Researcher: The target is the ArnR1-like winged helix-turn-helix domain-containing protein from Myxococcia: MAASVDDQTARKGILKQLARNAGSVHIRELHEFSTLRFSRGHQEFSALMEGLVADGLVLYDGQVFHLTEEGQAACGGMLM

The starting antibody Fv, numbered sequentially along each chain, is: VH: EVQLVESGGGLIQPGGSLRLSCAASGLTISSSFMSWVRQAPGKGLEWVSVLLNARNRYYAGSVKGRFTISRDNSKNTLYLQMNSLRAEDTAVYYCARDRIVIGMDVWGQGTTVTVSS VL: DIQMTQSPSSLSASVGDRVTITCRASQSVYNDLNWYQQKPGKAPKLLIYAASNLQSGVPSRFSGSGSGTDFTLTISSLQPEDFATYYCQQGYNQPVYTFGPGTKVDIK

Backbone model:
Amino acid sequence: MAASVDDQTARKGILKQLARNAGSVHIRELHEFSTLRFSRGHQEFSALMEGLVADGLVLYDGQVFHLTEEGQAACGGMLM
Amino acid sequence: EVQLVESGGGLIQPGGSLRLSCAASGLTISSSFMSWVRQAPGKGLEWVSVLLNARNRYYAGSVKGRFTISRDNSKNTLYLQMNSLRAEDTAVYYCARDRIVIGMDVWGQGTTVTVSS
Amino acid sequence: DIQMTQSPSSLSASVGDRVTITCRASQSVYNDLNWYQQKPGKAPKLLIYAASNLQSGVPSRFSGSGSGTDFTLTISSLQPEDFATYYCQQGYNQPVYTFGPGTKVDIK
């Protein structure tokens, strides 16, 4: 099913959540956040995060997502 | 259509080296997480390695220090360099696309490696 | 490492039978448990992810349940194309994954 929150809003929310946590969030916690905040299930979360990784905004080390310099810049205004 | 095609398997003596290739079409290797999984004759599946990015590559304990996963983005191809091969490395080797929180949803058909005197 | 076991190791069943296969993890993997089907000479195929979610294109006679350490794959009415080996796989301890030893389902 399509998500009720558009992808741009969900992407911004994920980047903002990472920024609030000193740039790093464990995959389980971020997945839970996405589900609770944006109603994103497994397929939608997977696609969203893979898109952020492909765009160079986030790095995944196998357990933790890390905000990149590019990702920080993309959400800089949201943190002021 | 997404396809993965492995190659480079063959017969090699213990202590030898082989490089396996996994050519992708319909997906971009550089933006995907990729794994190697092997299966010894008559046995179950064994995860071997995953490539997440240039700095994050992981290996099963049984192959760590001997195998190296890599990719060539210009050729859209994943590699597994296997050094110091042993009889227990004899297996069919599959490459697979590994999706975050989903699992391995695209597999190649495998390439056979036989390590024998 | 998380160790995975499966039960039974093999079974024989008739077309139309209900088949149940179990998988146990040595520690909790929450719901991060996948099921794969493999036919002789073929690559594995993802059936179920995150314990109970059906992969696209998988028939609805397949279902998964469980959480924590104990998981079940059920085939509600076995079809001829379902004779294969089934593997569970934990995805919790990324980037290190573990497959179960497999359950072979044969025709009776």
């Amino acid at each position: 099913m399509a998500a009720s929150v558009d992808d741009q809003t969900a992407r911004k929310g994920i980047l903002k959540q990472l920024a609030r946590n000193a740039g790093s969030v464990h995959i389980r916690e971020l997945h839970e956040f996405s589900t609770l905040r944006f109603s994103r299930g497994h397929q939608e979360f997977s696609a969203l995060m893979e898109g952020l990784v492909a765009d160079g905004l986030v790095l995944y080390d196998g357990q933790v997502f890390h905000l990149t310099e590019e990702g920080q810049a993309a959400c800089g205004g949201m943190l002021m | 259509e997404v396809q993965l095609v492995e190659s480079g398997g063959g017969l090699i003596q213990p202590g030898g080296s082989l490089r396996l290739s996994c050519a992708a079409s319909g997906l971009t290797i550089s933006s995907s997480f990729m794994s190697w999984v092997r299966q010894a004759p008559g046995k179950g599946l064994e995860w071997v390695s995953v490539l997440l990015n240039a700095r994050n590559r992981y290996y099963a304990g049984s192959v760590k220090g001997r195998f190296t996963i890599s990719r060539d983005n210009s050729k859209n191809t994943l590699y597994l360099q296997m050094n110091s091969l042993r009889a227990e490395d004899t297996a069919v080797y599959y490459c697979a696309r590994d999706r975050i929180v989903i699992g391995m949803d695209v597999w190649g058909q495998g390439t056979t490696v036989t390590v024998s005197s | 490492d998380i160790q995975m076991t499966q039960s039974p190791s093999s079974l024989s069943a008739s077309v139309g039978d209900r088949v149940t296969i179990t998988c146990r993890a040595s520690q909790s993997v929450y719901n991060d448990l996948n099921w794969y089907q493999q036919k002789p000479g073929k690559a594995p195929k993802l059936l179920i992810y995150a314990a109970s979610n059906l992969q696209s294109g998988v028939p609805s006679r397949f279902s998964g349940s469980g959480s924590g350490t104990d998981f079940t794959l059920t085939i509600s009415s076995l079809q001829p194309e379902d004779f294969a080996t089934y593997y569970c796989q934990q995805g919790y301890n990324q980037p290190v994954y573990t497959f179960g030893p497999g359950t072979k389902v044969d025709i009776k």

Modeller: All structures and binding effects here are model predictions, and experiments might show something different.

Researcher: What does heavy isoleucine 100 to glutamine do to affinity?

Modeller: It sharply reduces predicted affinity. In CDR-H3, Ile100 rests against the target's Ile27, Met49 and Phe65, and its backbone hydrogen-bonds to Ser46. With glutamine, no reliable bound arrangement emerges. A polar amide probably suits this greasy patch poorly, so isoleucine stays.

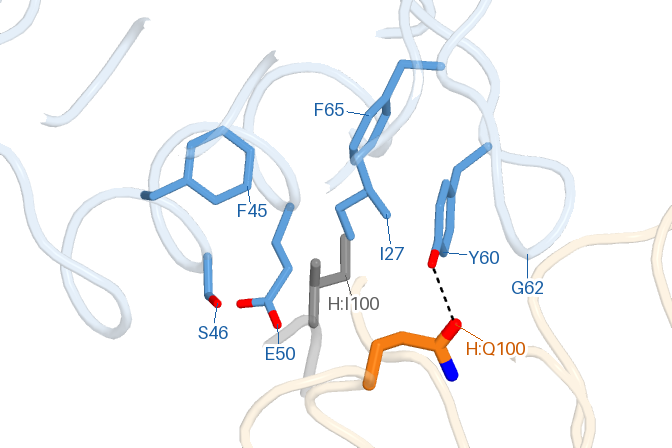
Heavy isoleucine 100 to glutamine near target Ile27, Tyr60 and Phe65, with the old side chain gray, the new one orange and target residues blue. The close-ups each come from a single predicted structure, whose polar contacts are dashed; the description keeps to bonds found in a majority of the models.

Researcher: What happens to binding with heavy arginine 99 to serine?

Modeller: Predicted binding gets much weaker. Arg99 forms a salt bridge with the target's Glu50 and a hydrogen bond with Ser46, whereas the serine variant has no convincing placement on the target. Serine likely lacks the reach and charge needed here, and arginine is retained.

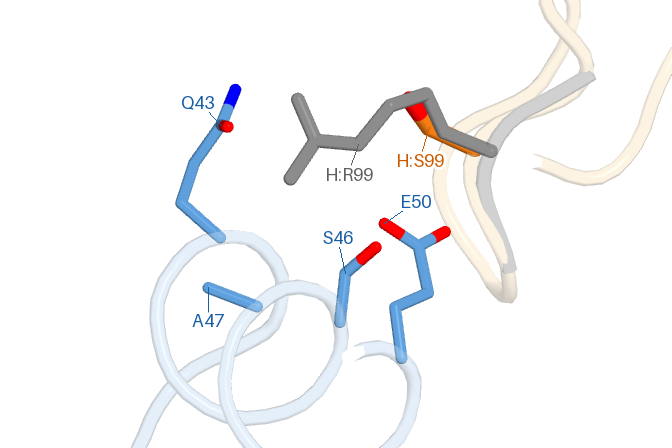
Heavy arginine 99 to serine, beside target Ser46 and Glu50.

Researcher: Are heavy tyrosine 58 to arginine and heavy isoleucine 100 to leucine together enhancing, neutral or detrimental?

Modeller: Neutral in the predictions, so neither is adopted. In CDR-H2, Arg58 preserves tyrosine's hydrogen bond to the backbone of target Asp61 but loses the packing. Leu100 still touches the target's Phe65, trading Ile27 and Met49 for Ser46, Glu50 and Tyr60. Another hydrophobic side chain seems tolerable there.

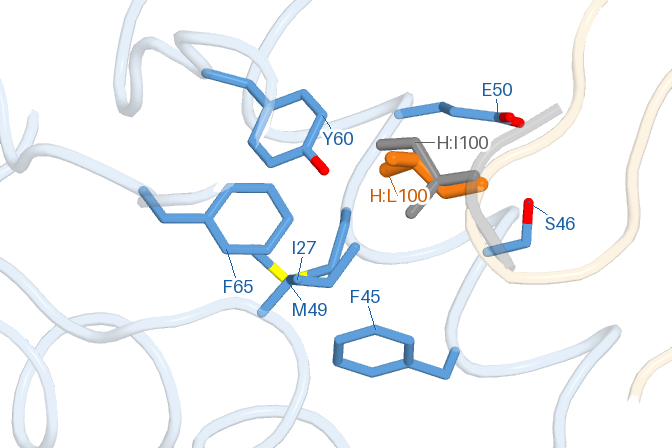
Heavy isoleucine 100 to leucine, among target Ile27, Met49, Tyr60 and Phe65.

Researcher: How does heavy serine 31 to arginine affect affinity?

Modeller: It raises predicted affinity. This CDR-H1 position keeps its contact with the target's Ala54, and the long, positive side chain adds a salt bridge to Asp55. That pairing plausibly outweighs light Tyr49 losing hold of target Gln43. This becomes the best design so far.

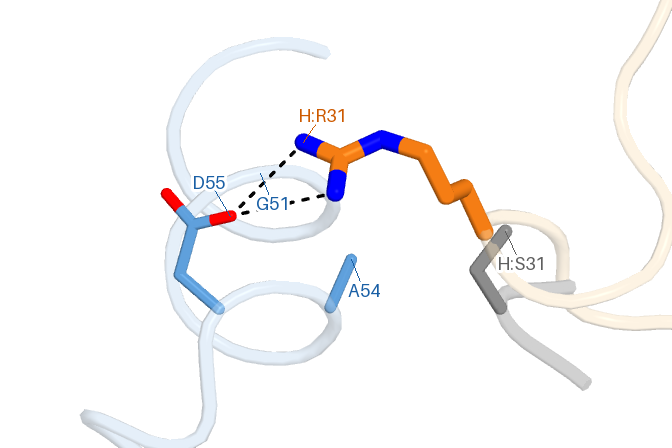
Heavy serine 31 to arginine, next to target Ala54 and Asp55.

Researcher: What if we go with heavy phenylalanine 33 to threonine?

Modeller: Modelled binding weakens. The CDR-H1 ring lies against the target's Glu50, Val53 and Tyr60, while threonine makes no lasting contact. Heavy Ile100 also shifts from target Ile27 and Met49 toward Glu50. Threonine appears too small to fill the space, so Phe33 remains.

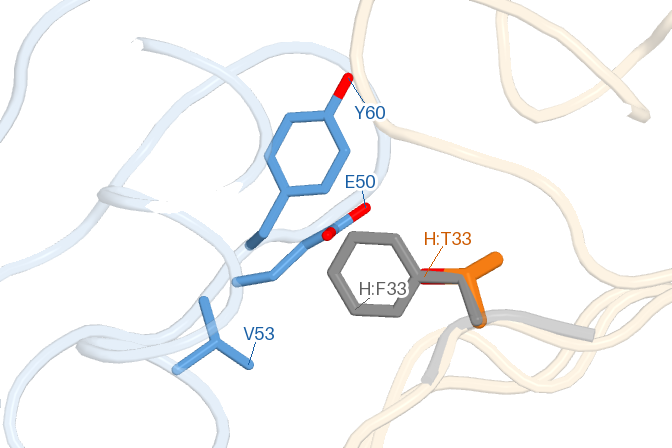
Heavy phenylalanine 33 to threonine, with target Glu50, Val53 and Tyr60.

Researcher: How would you classify heavy leucine 52 to tyrosine?

Modeller: As enhancing, by prediction. Leucine in CDR-H2 touches the target's Tyr60 and Asp61, and tyrosine extends that coverage to Gly62. A flat ring may fit well where the strand turns into a loop. Light Tyr92 gains a backbone hydrogen bond to target Gln63, although heavy Asn53 and Arg99 lose theirs to target Tyr60 and Ser46, respectively. Tyr52 joins Arg31 in the best design so far.

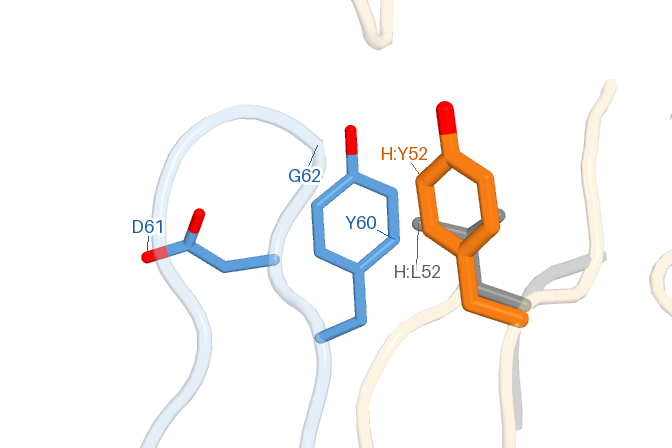
Heavy leucine 52 to tyrosine, alongside target Tyr60, Asp61 and Gly62.

Researcher: What do heavy asparagine 53 to serine and heavy isoleucine 102 to valine do to affinity?

Modeller: Together they raise computed affinity, and both carry forward. Asn53 leans on the target's Val53, whereas serine only grazes Val53 and Leu59. In CDR-H3, Val102 meets target His42 and Gln43 just as isoleucine does. These contacts don't explain the gain, and neither mutation can be credited alone.

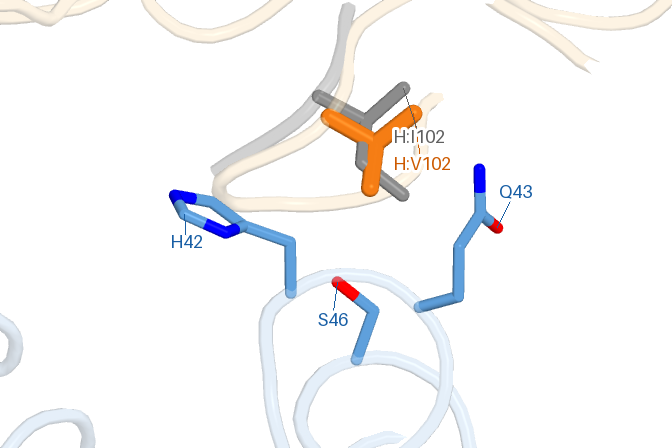
Heavy isoleucine 102 to valine, near target His42 and Gln43.

Researcher: What happens with heavy tyrosine 52 to isoleucine plus light asparagine 53 to glutamine?

Modeller: Predicted binding drops steeply, and both are discarded. Ile52 keeps the target's Tyr60 but gives up Gly62, and heavy Val101 loses target His31. In CDR-L2, Gln53 sits more firmly against target His42 than asparagine does. The drop fits a preference for tyrosine at heavy 52, though the light mutation could contribute.

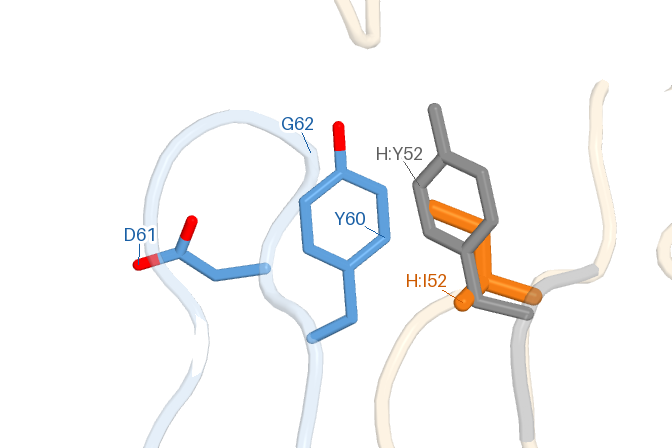
Heavy tyrosine 52 to isoleucine, with target Tyr60, Asp61 and Gly62.

Researcher: Is heavy tyrosine 58 to phenylalanine enhancing, neutral or detrimental?

Modeller: Neutral, as modelled. Either ring rests on the target's Asp61. In the best design so far, Tyr58 no longer hydrogen-bonds there, so its hydroxyl seems dispensable. With no gain, tyrosine stays.

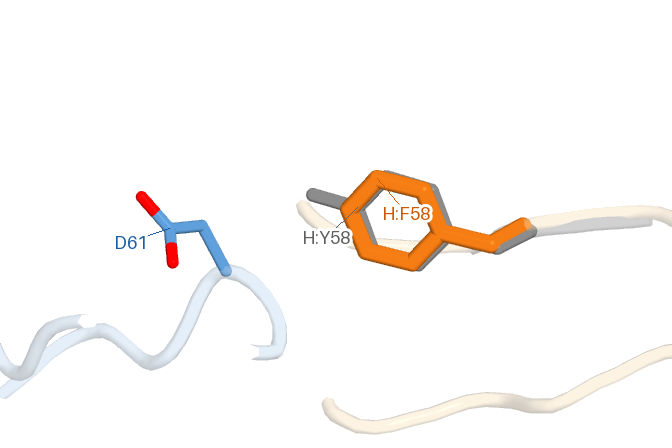
Heavy tyrosine 58 to phenylalanine, beside target Asp61.

Researcher: What does changing both heavy valine 101 and heavy valine 102 to threonine do?

Modeller: It leaves predicted affinity about the same. Thr101 retains the target's His31, His42 and Phe45, loses Ile27, and adds hydrogen bonds to Ser46 and the His42 backbone. Thr102 keeps target His42 and Gln43. Threonine is shaped like valine, and its new bonds may just repay the cost of burying hydroxyls. The valines remain.

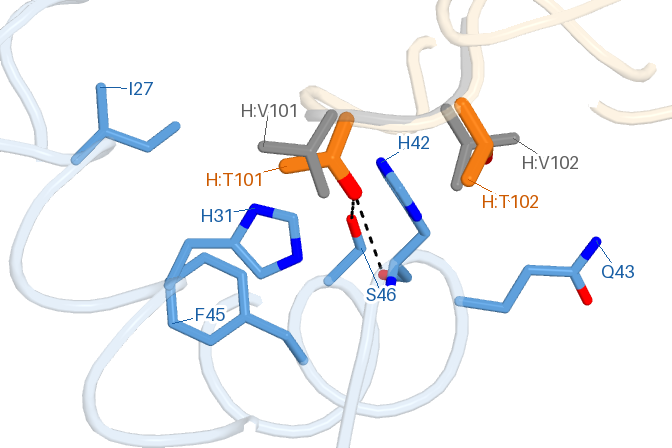
Heavy valines 101 and 102 to threonine, near target His31, His42, Gln43, Phe45 and Ser46.

Researcher: What happens if we pair heavy phenylalanine 33 to methionine with light asparagine 93 to glycine?

Modeller: Binding is predicted to be far weaker, so neither is kept. Met33 covers the target's Glu50 and Val53, as the ring does, and reaches Tyr60. Light position 93, in CDR-L3, only brushes target Gln63 either way. Elsewhere, light Tyr92 loses target Arg28 and heavy Val102 loses His42. Both mutations add flexibility, which might unsettle the loops, but their effects can't be separated.

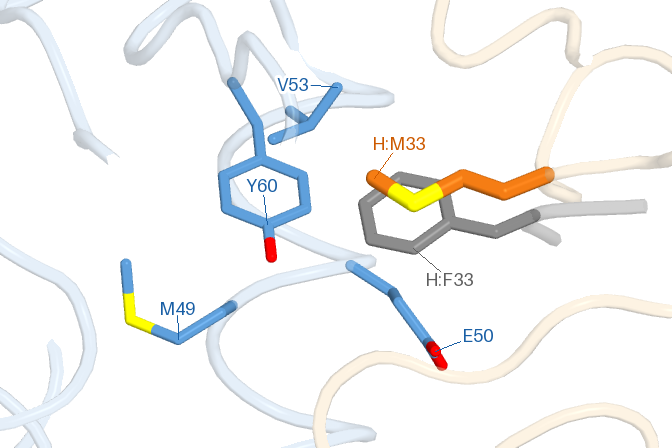
Heavy phenylalanine 33 to methionine, by target Glu50, Val53 and Tyr60.

Researcher: How would you classify heavy tyrosine 58 to leucine with light asparagine 53 to aspartate?

Modeller: Predicted to be neutral, and neither is adopted. Leu58 merely skims the target's Asp61 and Gly62, giving up the ring's closer fit. Light Asp53, like asparagine, hardly meets target His42. Both positions look peripheral.

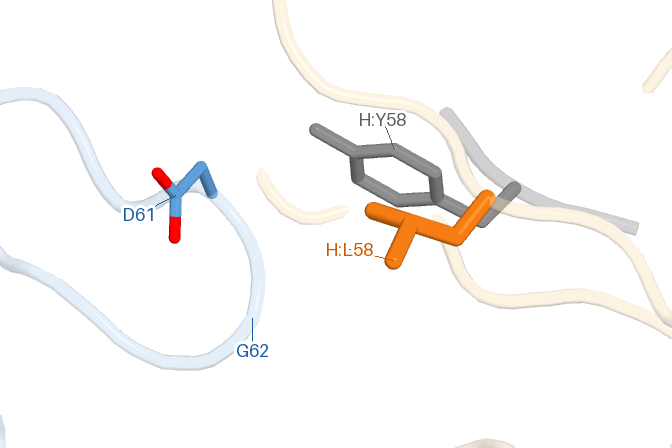
Heavy tyrosine 58 to leucine, near target Asp61 and Gly62.

Researcher: What does heavy tyrosine 58 to isoleucine do to affinity?

Modeller: Expected affinity is roughly unchanged. Isoleucine scarcely reaches the target's Asp61. Light Tyr92 and Gln94 lose backbone hydrogen bonds to target Gln63, while heavy Arg99 regains its bond to Ser46. Tyr58 stays, though its packing seems to contribute little.

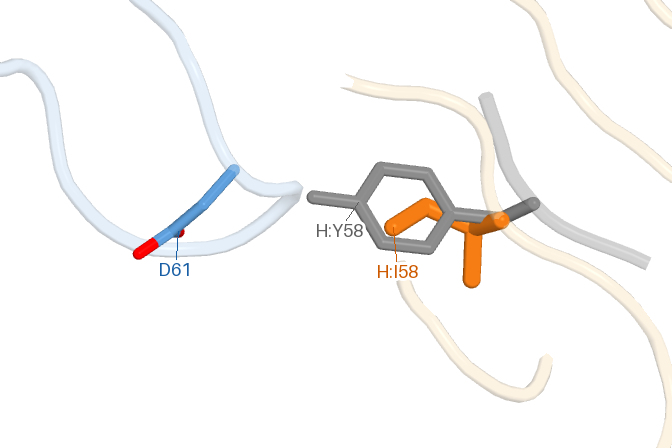
Heavy tyrosine 58 to isoleucine, next to target Asp61.

Researcher: What happens to binding with light tyrosine 92 to glutamate?

Modeller: Very little, in the predictions. This CDR-L3 residue exchanges ring packing on the target's Arg28 for a salt bridge with it, keeping the backbone hydrogen bond to Gln63. The charge pairing may simply offset the lost ring contact. Tyrosine is retained.

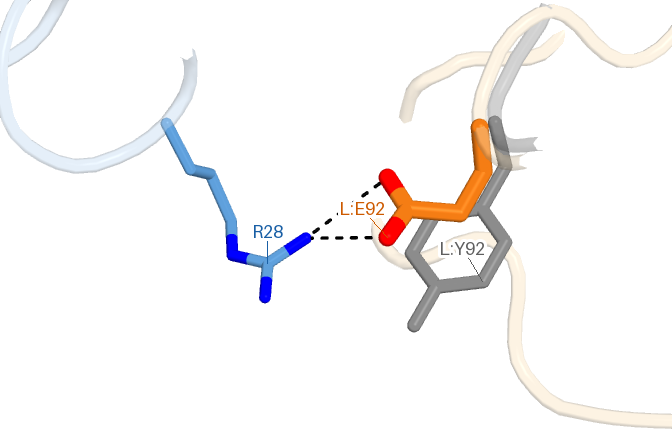
Light tyrosine 92 to glutamate, facing target Arg28.

Researcher: Are heavy arginine 55 to isoleucine and heavy isoleucine 100 to valine enhancing, neutral or detrimental?

Modeller: Together they are computed to be neutral, and neither carries forward. In CDR-H2, Arg55 lies against the target's Leu59, which isoleucine only grazes. Val100 holds target Ile27 and Tyr60 but loses Phe65. As with leucine, staying hydrophobic seems to matter more than exact shape.

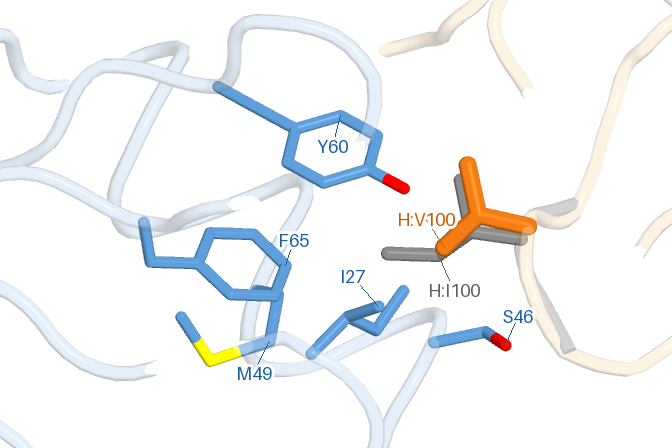
Heavy isoleucine 100 to valine, among target Ile27, Tyr60 and Phe65.

Researcher: Which design is best overall?

Modeller: The one with four heavy mutations: serine 31 to arginine, leucine 52 to tyrosine, asparagine 53 to serine and isoleucine 102 to valine. It is predicted to bind far better than the start, with a confidently modelled interface.

Its sequence is: VH: EVQLVESGGGLIQPGGSLRLSCAASGLTISRSFMSWVRQAPGKGLEWVSVLYSARNRYYAGSVKGRFTISRDNSKNTLYLQMNSLRAEDTAVYYCARDRIVVGMDVWGQGTTVTVSS VL: DIQMTQSPSSLSASVGDRVTITCRASQSVYNDLNWYQQKPGKAPKLLIYAASNLQSGVPSRFSGSGSGTDFTLTISSLQPEDFATYYCQQGYNQPVYTFGPGTKVDIK

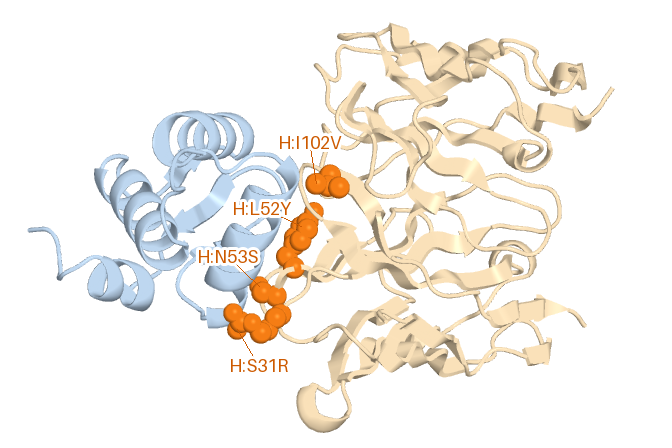
The final complex, with the target pale blue, the binder pale orange and side chains that differ from the start as orange spheres.

Researcher: What does this target want from a binder?

Modeller: The predictions favor arginines at heavy 99 and 31, pairing with the target's helical Glu50 and Asp55. They favor a hydrophobic side chain at heavy 100 against target Ile27, Tyr60 and Phe65, phenylalanine at heavy 33 over Glu50 and Val53, and tyrosine at heavy 52 across Tyr60 and Gly62.

Small branched residues suit heavy 101 and 102 around target His42. Serine at heavy 53 is favored only as tested, alongside Val102. Heavy 58 tolerates varied side chains, and light 92 can meet target Arg28 with a ring or a negative charge.

The predictions argue against polar glutamine at heavy 100, trimming heavy Arg99 to serine, and shrinking heavy Phe33 to threonine. Methionine at heavy 33 and isoleucine at heavy 52 also warrant caution, though each appears only with a light mutation.